Researcher: The target is the ABM domain-containing protein from Sordariales.
Target sequence: MTVNILAIFTPKPDRVARLEELARECAAHVKDNEPGTLKYQWFKTGTKEQPKIVVYADKDALNAHAVGPKLKWLLEVEKKEQNLAAPLEILPLEQIAGFASRDGAKI
Starting nanobody sequence: EVQLVESGGGLVEAGGSLRLSCVASGLTSSIQTMAWFRQVPGQEREFVSHIYWREGRTYYADSVKGRFTISRDNAKNAMYLQMNELKPDDTAVYYCAAVHYKIIGEALPGLFDFWGQGTQVTVSS

This is the structural model for those sequences.
Amino acid sequence: MTVNILAIFTPKPDRVARLEELARECAAHVKDNEPGTLKYQWFKTGTKEQPKIVVYADKDALNAHAVGPKLKWLLEVEKKEQNLAAPLEILPLEQIAGFASRDGAKI
Amino acid sequence: EVQLVESGGGLVEAGGSLRLSCVASGLTSSIQTMAWFRQVPGQEREFVSHIYWREGRTYYADSVKGRFTISRDNAKNAMYLQMNELKPDDTAVYYCAAVHYKIIGEALPGLFDFWGQGTQVTVSS
């Protein structure tokens, strides 16, 4: 069973680059160490005045907290660095339709 | 570290009212969302309502909307659930939950880090 989560970060305008750095670190870790996470994508959106950084993740939901250890790590970083202009927002998602890869992605 | 203690459960006749309380202690300054869930034996916990701790905005499951009211008292670190027009289907163990981020829309139990022990609500016909 898959749990789908969207997390929305609202960085201060001068901290967007820092959040991008943190996002790259999270993505590298999840790719190398969390094989139960099949989709994990970070995006930048919003405006210059109200920037947003967004991550979509699925998780195979056996035992897990729906929120993985890297999100908890990001919250600890936030306590120290105060990069966000607003609290982190988490949106649970119900999948309606779609696909993740083509059949040719068999390796 | 956050501890949550529920109270106020009991037996009530259908159509009656009951008020649940949840008192939070420990490192409560970073709580962003508090919620009520309920559980019938053999079933998963069902979302009832949540409140954003700082600004007070509320969300309700459709099954309780209009009958239940969630509120908070930040000075007492307490959350309340006023339950009116109770139905036998509202019979469950009610749990208080908390977490350090905002949850948008209907919440899943797996998103919450801190849980109370539960308080039994029984609605007789």
Every structure and every effect on binding discussed here is a computer prediction, not a laboratory measurement. The first step combines Y101R, L108P and L111F, all in the nanobody's CDR3. What do the original residues touch, and what happens?

Modeller: Counting residues sequentially along each chain, the binder's Tyr101 packs against the target's Leu75, Leu88 and Ile90. Binder Leu108 rests on target Pro92, and binder Leu111 covers target Ala66, Ile90 and Pro92. Together, the three mutations are predicted to be strongly harmful, so the parent sequence stays as it is. The model finds no dependable placement for the new side chains, so no new contacts can be read. One plausible reason is that Arg101 brings a positive charge to a patch that is mostly nonpolar, though the other two changes may contribute.

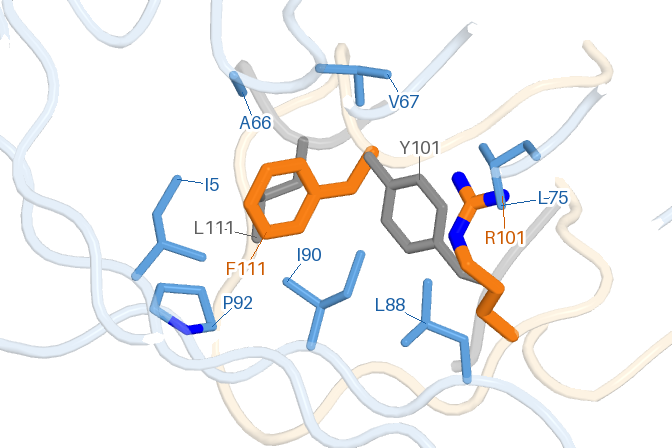
Close-up of Y101R and L111F, with the old side chains gray, the new ones orange, and target residues including Leu75, Leu88, Ile90 and Pro92 blue. The close-ups each come from a single predicted structure, whose polar contacts are dashed; the discussion ignores those that don't recur across predictions.

Researcher: The next step pairs K102I with I104L, also in CDR3. What is at stake there?

Modeller: Binder Lys102 lies against target Pro87, and its backbone hydrogen-bonds with target Leu88 and Ile90. Binder Ile104 touches target Leu91 and makes a backbone hydrogen bond with Ile90. This pair is predicted to be neutral, and the parent sequence is kept. Both new residues preserve those backbone bonds, and each also gains contact with target Glu89. The likely reason for so little change is that the backbone pairing survives and Leu is about the same size as Ile.

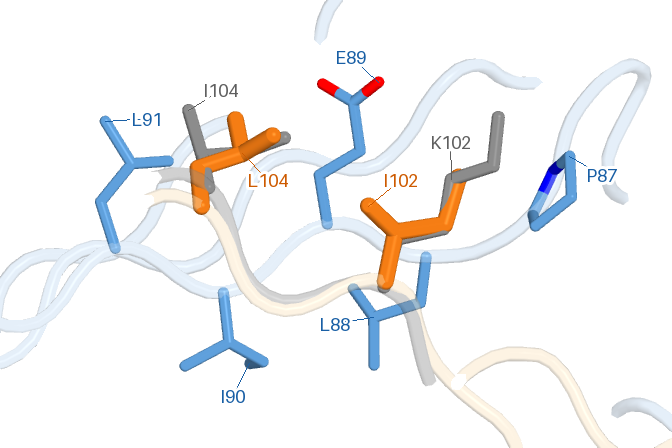
Close-up of K102I and I104L, with target residues Pro87, Leu88, Glu89, Ile90 and Leu91.

Researcher: Now Y101L with I103V. Both new residues are nonpolar. Does that suit the surface?

Modeller: In the parent sequence, Tyr101 sits on target Leu75, Leu88 and Ile90, while its neighbor Ile103 packs on target Pro92. The prediction is strongly deleterious, and the parent sequence remains in place. No reliable arrangement emerges for either new side chain. Leu lacks the aromatic ring of Tyr, and Val is smaller than Ile, so a loss of packing is a reasonable inference. The pair cannot show which change matters more.

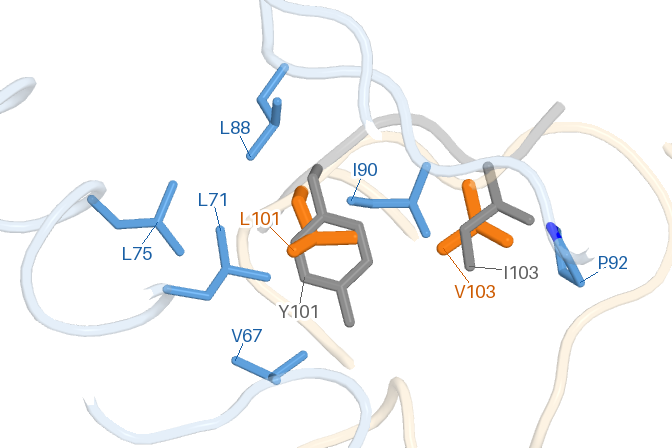
Close-up of Y101L and I103V, with target residues including Leu71, Leu75, Leu88, Ile90 and Pro92.

Researcher: What about Y101F together with L111I? Phe keeps the ring at position 101.

Modeller: It does, and only the hydroxyl is removed. The parent's Tyr101 covers target Leu75, Leu88 and Ile90, and its Leu111 covers target Ala66, Ile90 and Pro92. Even so, the two mutations together are predicted to be very harmful, and neither is carried forward. The model gives no trustworthy position for Phe101 or Ile111. The lost hydroxyl or the different branching at 111 could be responsible, but the prediction doesn't separate them.

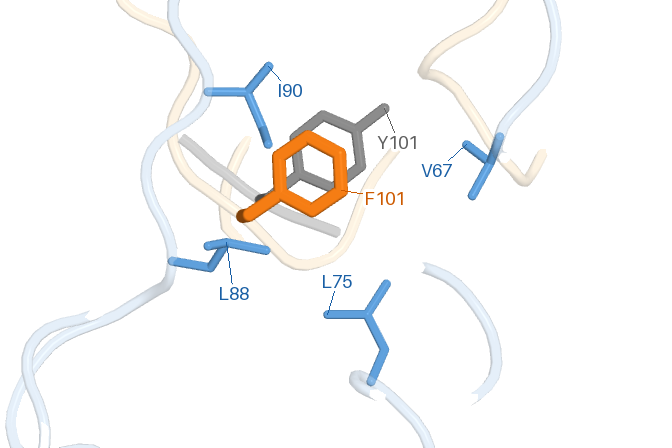
Close-up of Y101F, with target residues Val67, Leu75, Leu88 and Ile90.

Researcher: The next step is Y101V plus K102S, two neighbors changed at once.

Modeller: Binder Tyr101 contributes its packing on target Leu75, Leu88 and Ile90. Binder Lys102 contributes contact with target Pro87 and backbone hydrogen bonds with Leu88 and Ile90. Changing both is predicted to be severely deleterious, so the parent sequence doesn't move. The new residues have no settled placement. Val and Ser are both smaller than the residues they replace, which probably leaves less side chain to cover this part of the target.

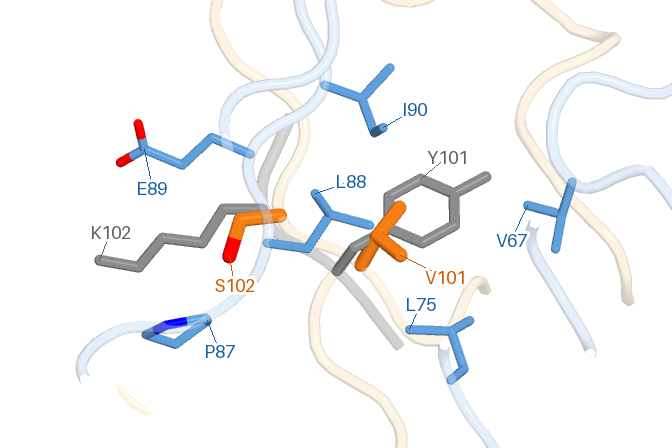
Close-up of Y101V and K102S, with target residues including Leu75, Pro87, Leu88, Glu89 and Ile90.

Researcher: Then three CDR3 mutations together: Y101S, I103V and L111Y.

Modeller: All three original residues touch the target: Tyr101 on Leu75, Leu88 and Ile90, Ile103 on Pro92, and Leu111 on Ala66, Ile90 and Pro92. The step is predicted to be harmful by a large margin, and the parent sequence is retained. Again, the modelled contacts are too uncertain to interpret. Ser101 is small and polar, a likely mismatch for a nonpolar patch, but the other changes share the blame in an unknown proportion.

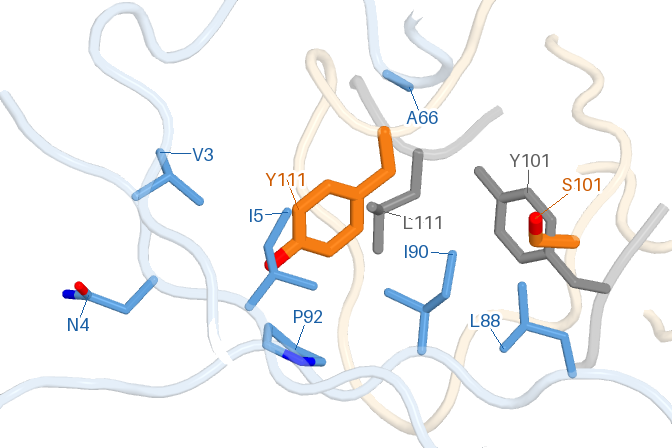
Close-up of Y101S and L111Y, with target residues including Val3, Ala66, Leu88, Ile90 and Pro92.

Researcher: K102I returns, this time with I103Y. How does that pairing fare?

Modeller: The parent's Lys102 provides the Pro87 contact and the backbone bonds with target Leu88 and Ile90, while Ile103 packs on target Pro92. This combination is predicted to be strongly harmful, and the parent sequence stands. No clear pose supports either new residue. Since K102I is predicted to be harmless alongside I104L, suspicion falls on I103Y, whose larger, more polar side chain may not suit the site. That is an inference across two steps, not an isolated test.

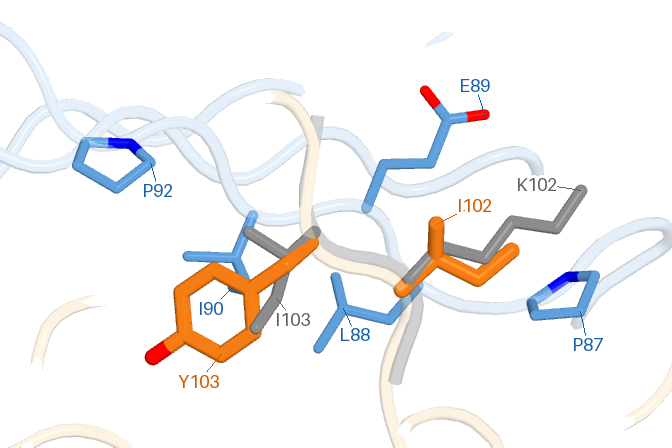
Close-up of K102I and I103Y, with target residues Pro87, Leu88, Glu89, Ile90 and Pro92.

Researcher: The next step reaches into CDR1 with Q32Y and adds I104M and G110A in CDR3.

Modeller: Binder Gln32 touches target Pro87. Ile104 packs on target Leu91 and has a backbone hydrogen bond with Ile90, and Gly110 forms a backbone hydrogen bond with target Ala66. The trio is predicted to be deleterious, though less drastically than the changes at Tyr101. The parent sequence is unchanged. None of the three replacements is placed with confidence, so the contacts don't identify a cause.

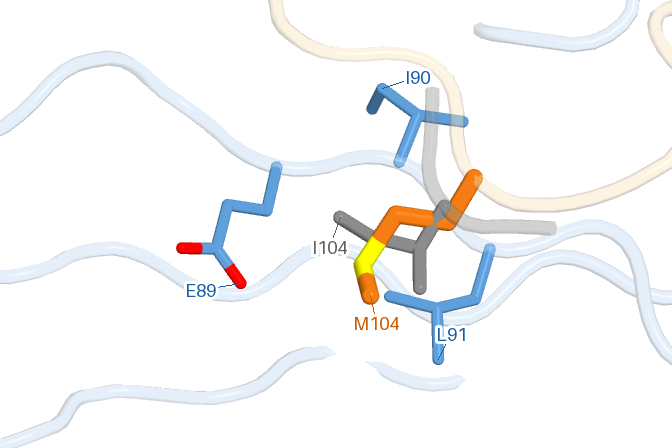
Close-up of I104M, with target residues Glu89, Ile90 and Leu91.

Researcher: I103L and E106D are both conservative changes in CDR3. Are they tolerated?

Modeller: Ile103 packs on target Pro92, and Glu106 makes only marginal contact with that same proline. The pair is predicted to be harmful, and the parent sequence is kept. Here the new contacts can be read: Leu103 moves from Pro92 to target Ile90, while Asp106 stays at the edge of Pro92. The lost Pro92 packing may explain part of the result, although Asp's shorter side chain could also matter.

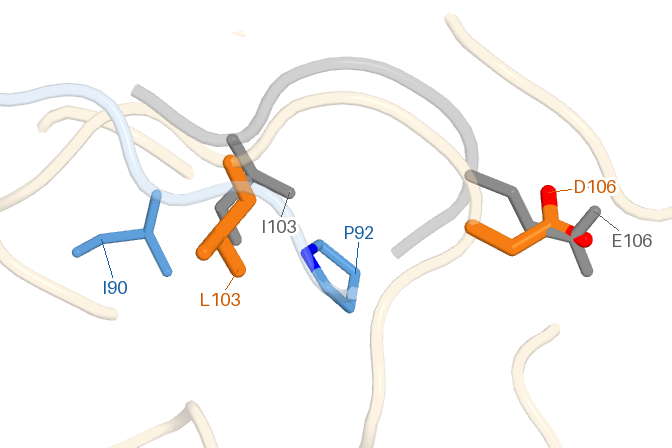
Close-up of I103L and E106D, with target residues Ile90 and Pro92.

Researcher: What does Y101W do in combination with L111R?

Modeller: Tyr101 holds its place over target Leu75, Leu88 and Ile90, and Leu111 lies on target Ala66, Ile90 and Pro92. Their joint replacement is predicted to be highly deleterious, leaving the parent sequence as before. The model offers no firm contacts for Trp101 or Arg111. A charged Arg is a poor match for the nonpolar residues under position 111, and Trp may be too bulky at 101, but either could be the main problem.

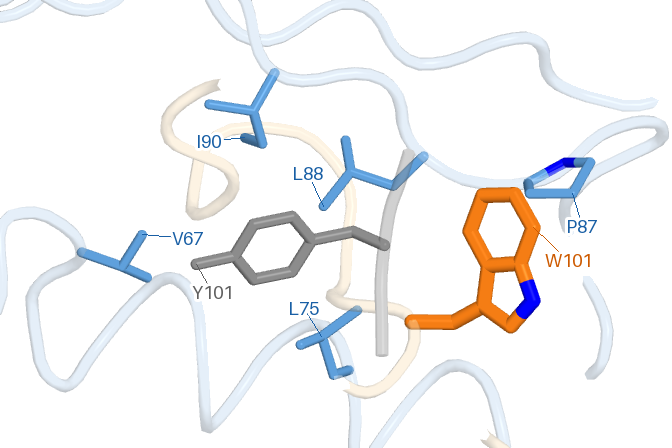
Close-up of Y101W, with the variant laid onto the earlier design's pose and target residues Val67, Leu75, Pro87, Leu88 and Ile90.

Researcher: Next come Y101K, I103W and D113G, again all in CDR3.

Modeller: The first two positions pack on the target: Tyr101 on Leu75, Leu88 and Ile90, and Ile103 on Pro92. Asp113 only grazes target Lys72. As a group, these mutations are predicted to be very harmful and are not carried forward. Their new contacts remain unresolved. Lys101 would put a charge among mainly nonpolar neighbors, a likely drawback, but the effects of Trp103 and Gly113 cannot be separated from it.

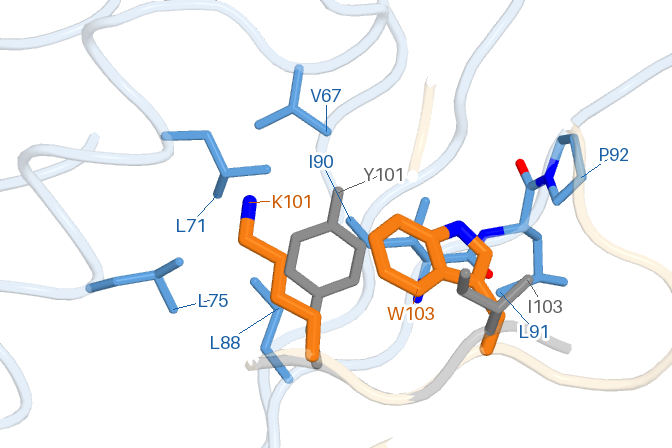
Close-up of Y101K and I103W, with the variant laid onto the earlier design's pose and target residues including Leu75, Leu88, Ile90 and Pro92.

Researcher: Now Q32V in CDR1 with K102A in CDR3. Both original residues are near Pro87.

Modeller: Yes, Gln32 and Lys102 both touch target Pro87, and Lys102 also forms backbone hydrogen bonds with Leu88 and Ile90. The prediction is neutral, so the parent sequence stays. Val32 keeps the Pro87 contact. Ala102 keeps both backbone bonds but touches target Glu89 instead of Pro87. The preserved backbone pairing probably helps the design tolerate a shorter side chain at 102.

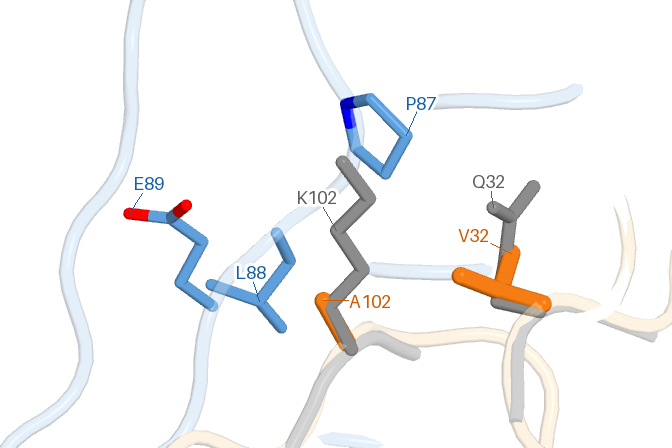
Close-up of Q32V and K102A, with target residues Pro87, Leu88 and Glu89.

Researcher: The following step joins Y52R in CDR2 to K102I and G110Q in CDR3.

Modeller: Tyr52 has no steady target contact. Lys102 has its Pro87 packing and two backbone bonds, and Gly110 has its backbone bond with target Ala66. Together, the mutations are predicted to be beneficial, and all three enter the parent sequence. Ile102 touches Pro87 and Glu89 while keeping its backbone bonds. Gln110 retains the bond with Ala66 and adds packing on target Ala64, while Leu111 loses its Ala66 contact. Gln has a side chain that Gly lacks, so the extra contact may help, but the gain belongs to the set. Arg52 still touches nothing steadily.

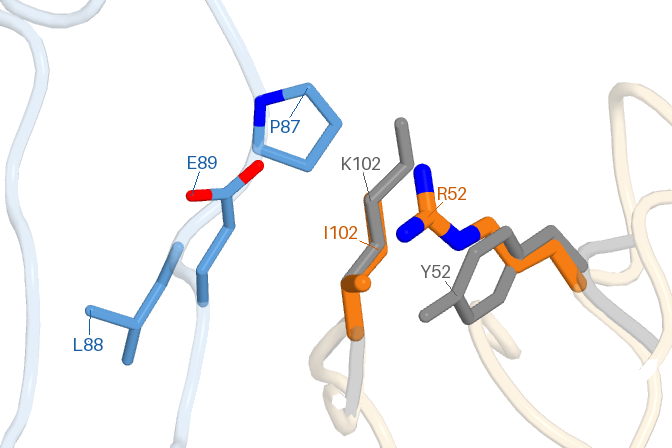
Close-up of Y52R and K102I, with target residues Pro87, Leu88 and Glu89.

Researcher: On that new parent sequence, the next step is I104L with D113A.

Modeller: Ile104 now packs on target Glu89 and Leu91, with its backbone bonded to Ile90, while Asp113 barely reaches target Lys72. The pair is predicted to be helpful, and both mutations join the parent sequence. Leu104 reproduces every contact of Ile104, and Ala113 has no steady contact. The listed contacts therefore don't explain the improvement. They suggest only that the marginal approach to Lys72 is dispensable in this combination.

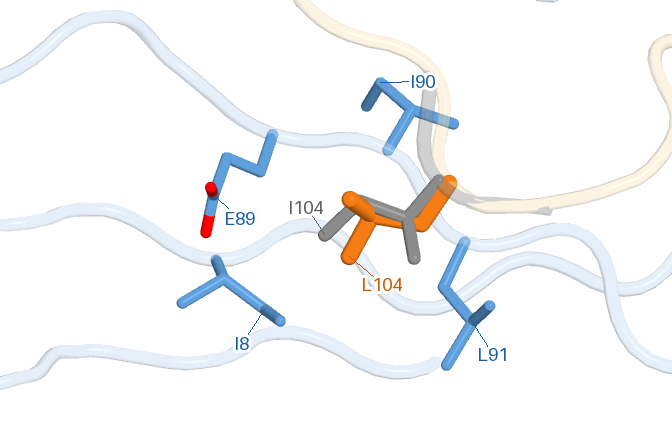
Close-up of I104L, with target residues Ile8, Glu89, Ile90 and Leu91.

Researcher: R57S in CDR2 comes next, with I102K and Q110G. The last two restore the starting residues.

Modeller: Arg57 has no steady contact. In the parent sequence, Ile102 packs on target Pro87 and Glu89 and keeps its backbone bonds with Leu88 and Ile90. Gln110 packs on target Val3 and bonds through its backbone to Ala66. The step is predicted to be deleterious, so the parent sequence keeps Arg57, Ile102 and Gln110. Lys102 preserves its predecessor's contacts. Gly110 loses the Val3 packing, its backbone bond shifts to target Val67, and Leu111 loses contact with Pro92. The missing side chain at 110 is a likely contributor, but not an isolated cause.

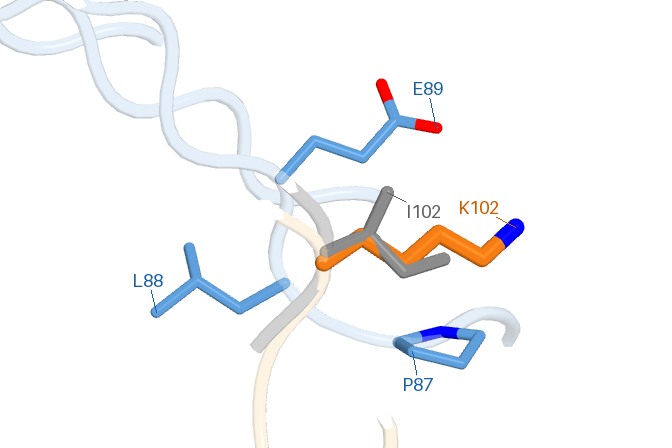
Close-up of I102K, with target residues Pro87, Leu88 and Glu89.

Researcher: What about L104F with A113N?

Modeller: Leu104 touches target Glu89 and Leu91 and has the backbone bond with Ile90; Ala113 touches nothing steadily. This step is predicted to be harmful to a large degree, and the parent sequence is preserved. Phe104 keeps all of Leu104's contacts, and Asn113 just reaches target Lys72. Elsewhere, Ile103 loses Pro92 and Gln110 loses its backbone bond with Ala66. Phe's greater bulk may disturb the neighboring contacts, though Asn113 could also play a part.

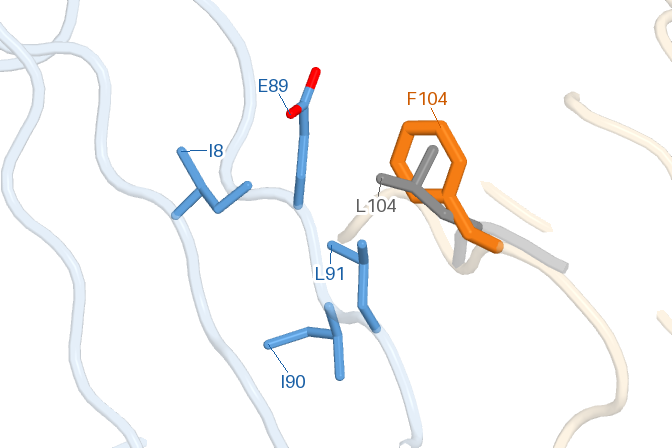
Close-up of L104F, with target residues Ile8, Glu89, Ile90 and Leu91.

Researcher: Now V99A with L108I, both in CDR3.

Modeller: Val99 has no steady target contact, while Leu108 packs on target Pro92. Their combined effect is predicted to be beneficial, and the parent sequence takes up both. Ile108 still covers Pro92, Ala99 remains without a steady contact, and Ile103 loses its own packing on Pro92. Nothing in these contacts accounts for the gain. Leu and Ile are similar in size and polarity, which fits the retained contact at 108.

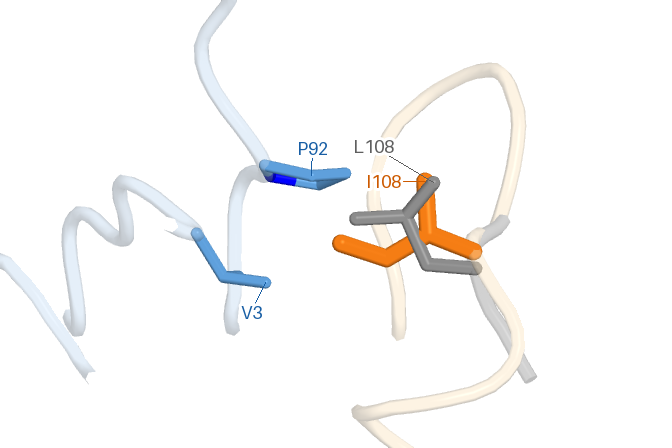
Close-up of L108I, with target residues Val3 and Pro92.

Researcher: Y101F appears again, now with I108F. What changes in this background?

Modeller: Tyr101 now packs on five target residues: Val67, Leu71, Leu75, Leu88 and Ile90. Ile108 packs on Pro92. The two mutations are predicted to be harmful, and the parent sequence keeps Tyr101 and Ile108. Phe101 retains all five contacts, while Phe108 touches both Val3 and Pro92. Ile103 regains Pro92, but Gln110 loses Val3 and Leu111 loses Pro92. The larger Phe108 may crowd out those neighbors; losing Tyr101's hydroxyl is another possible cost.

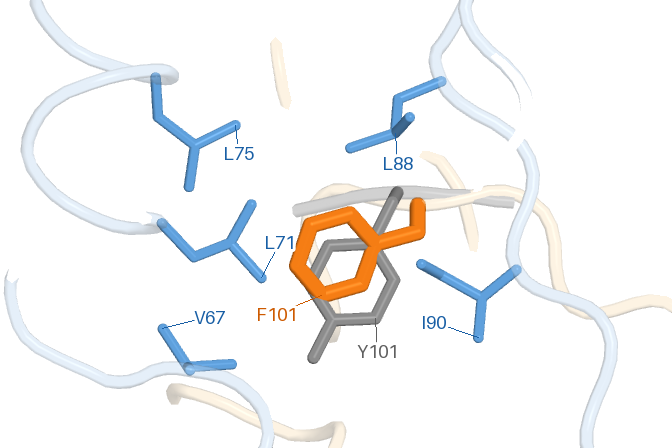
Close-up of Y101F, with target residues Val67, Leu71, Leu75, Leu88 and Ile90.

Researcher: And I102K with Q110L?

Modeller: Ile102 packs on target Pro87 and Glu89, with backbone bonds to Leu88 and Ile90. Gln110 packs on target Val3 and Ala64. The pair is predicted to be strongly deleterious, and the parent sequence is unchanged. Lys102 keeps every listed contact, and Leu110 touches more of the target: Val3, Ile5, Ala64 and Ala66. The contacts don't explain the decline, and they show that more packing doesn't guarantee a better prediction.

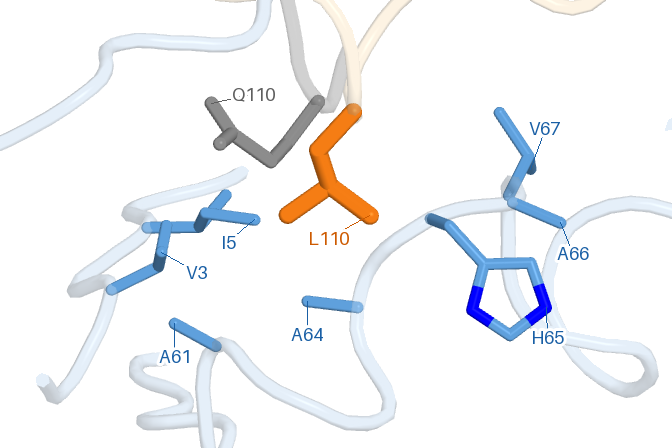
Close-up of Q110L, with target residues including Val3, Ile5, Ala64 and Ala66.

Researcher: Which sequence is the overall best?

Modeller: It is the parent sequence formed when V99A and L108I are added. Relative to the starting nanobody, it carries Y52R, V99A, K102I, I104L, L108I, G110Q and D113A, and it is predicted to be far better.
Final nanobody sequence: EVQLVESGGGLVEAGGSLRLSCVASGLTSSIQTMAWFRQVPGQEREFVSHIRWREGRTYYADSVKGRFTISRDNAKNAMYLQMNELKPDDTAVYYCAAAHYIILGEAIPQLFAFWGQGTQVTVSS

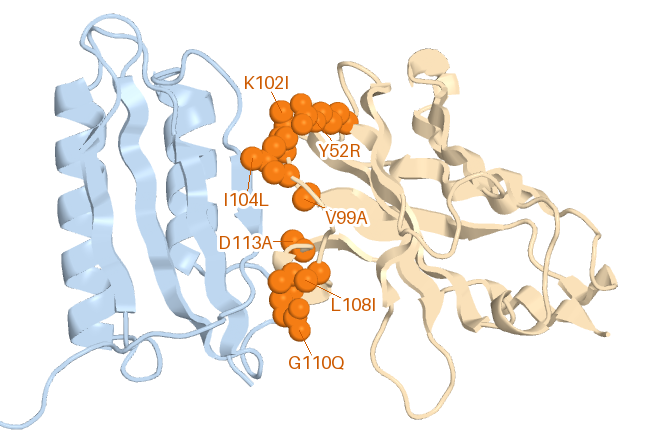
The whole final complex, with the target pale blue, the binder pale orange, and side chains that differ from the start shown as orange spheres.

Researcher: What does this target want from a binder?

Modeller: The predictions favor a mostly nonpolar CDR3 surface whose backbone pairs with the target's Leu88 and Ile90. Tyr101 is the broadest contact, covering target Val67, Leu71, Leu75, Leu88 and Ile90, with binder His100 also touching Leu75. Tyr is the choice to keep at 101: every step that replaces it is predicted to be harmful, even with Phe, although other mutations always accompany the change.

At 102, Ile suits target Pro87 and Glu89 in the best design, but Lys and Ala can also preserve the backbone bonds, so the side chain's own value is uncertain. Leu at 104 fits beside target Glu89 and Leu91. Met and Phe appear only in harmful combinations, which advises caution with both.

Near target Pro92, the predictions favor medium-sized nonpolar residues: Ile at 108 and Leu at 111. Pro or Phe at 108, and Phe, Ile, Tyr or Arg at 111, occur only in harmful sets. Ile103 is also best left alone, although its Pro92 contact is absent from the final interface. At 110, Gln reaches target Val3 and Ala64; Gly, Ala and Leu are less favored, with the same doubt about their partners. At 32, Gln or Val can touch Pro87.

The main things to avoid are charge at 101 or 111, extra bulk at 104 or 108, and judging a mutation by its number of contacts alone. Y52R, V99A and D113A arrive in beneficial steps without steady contacts of their own, so their individual value remains unknown.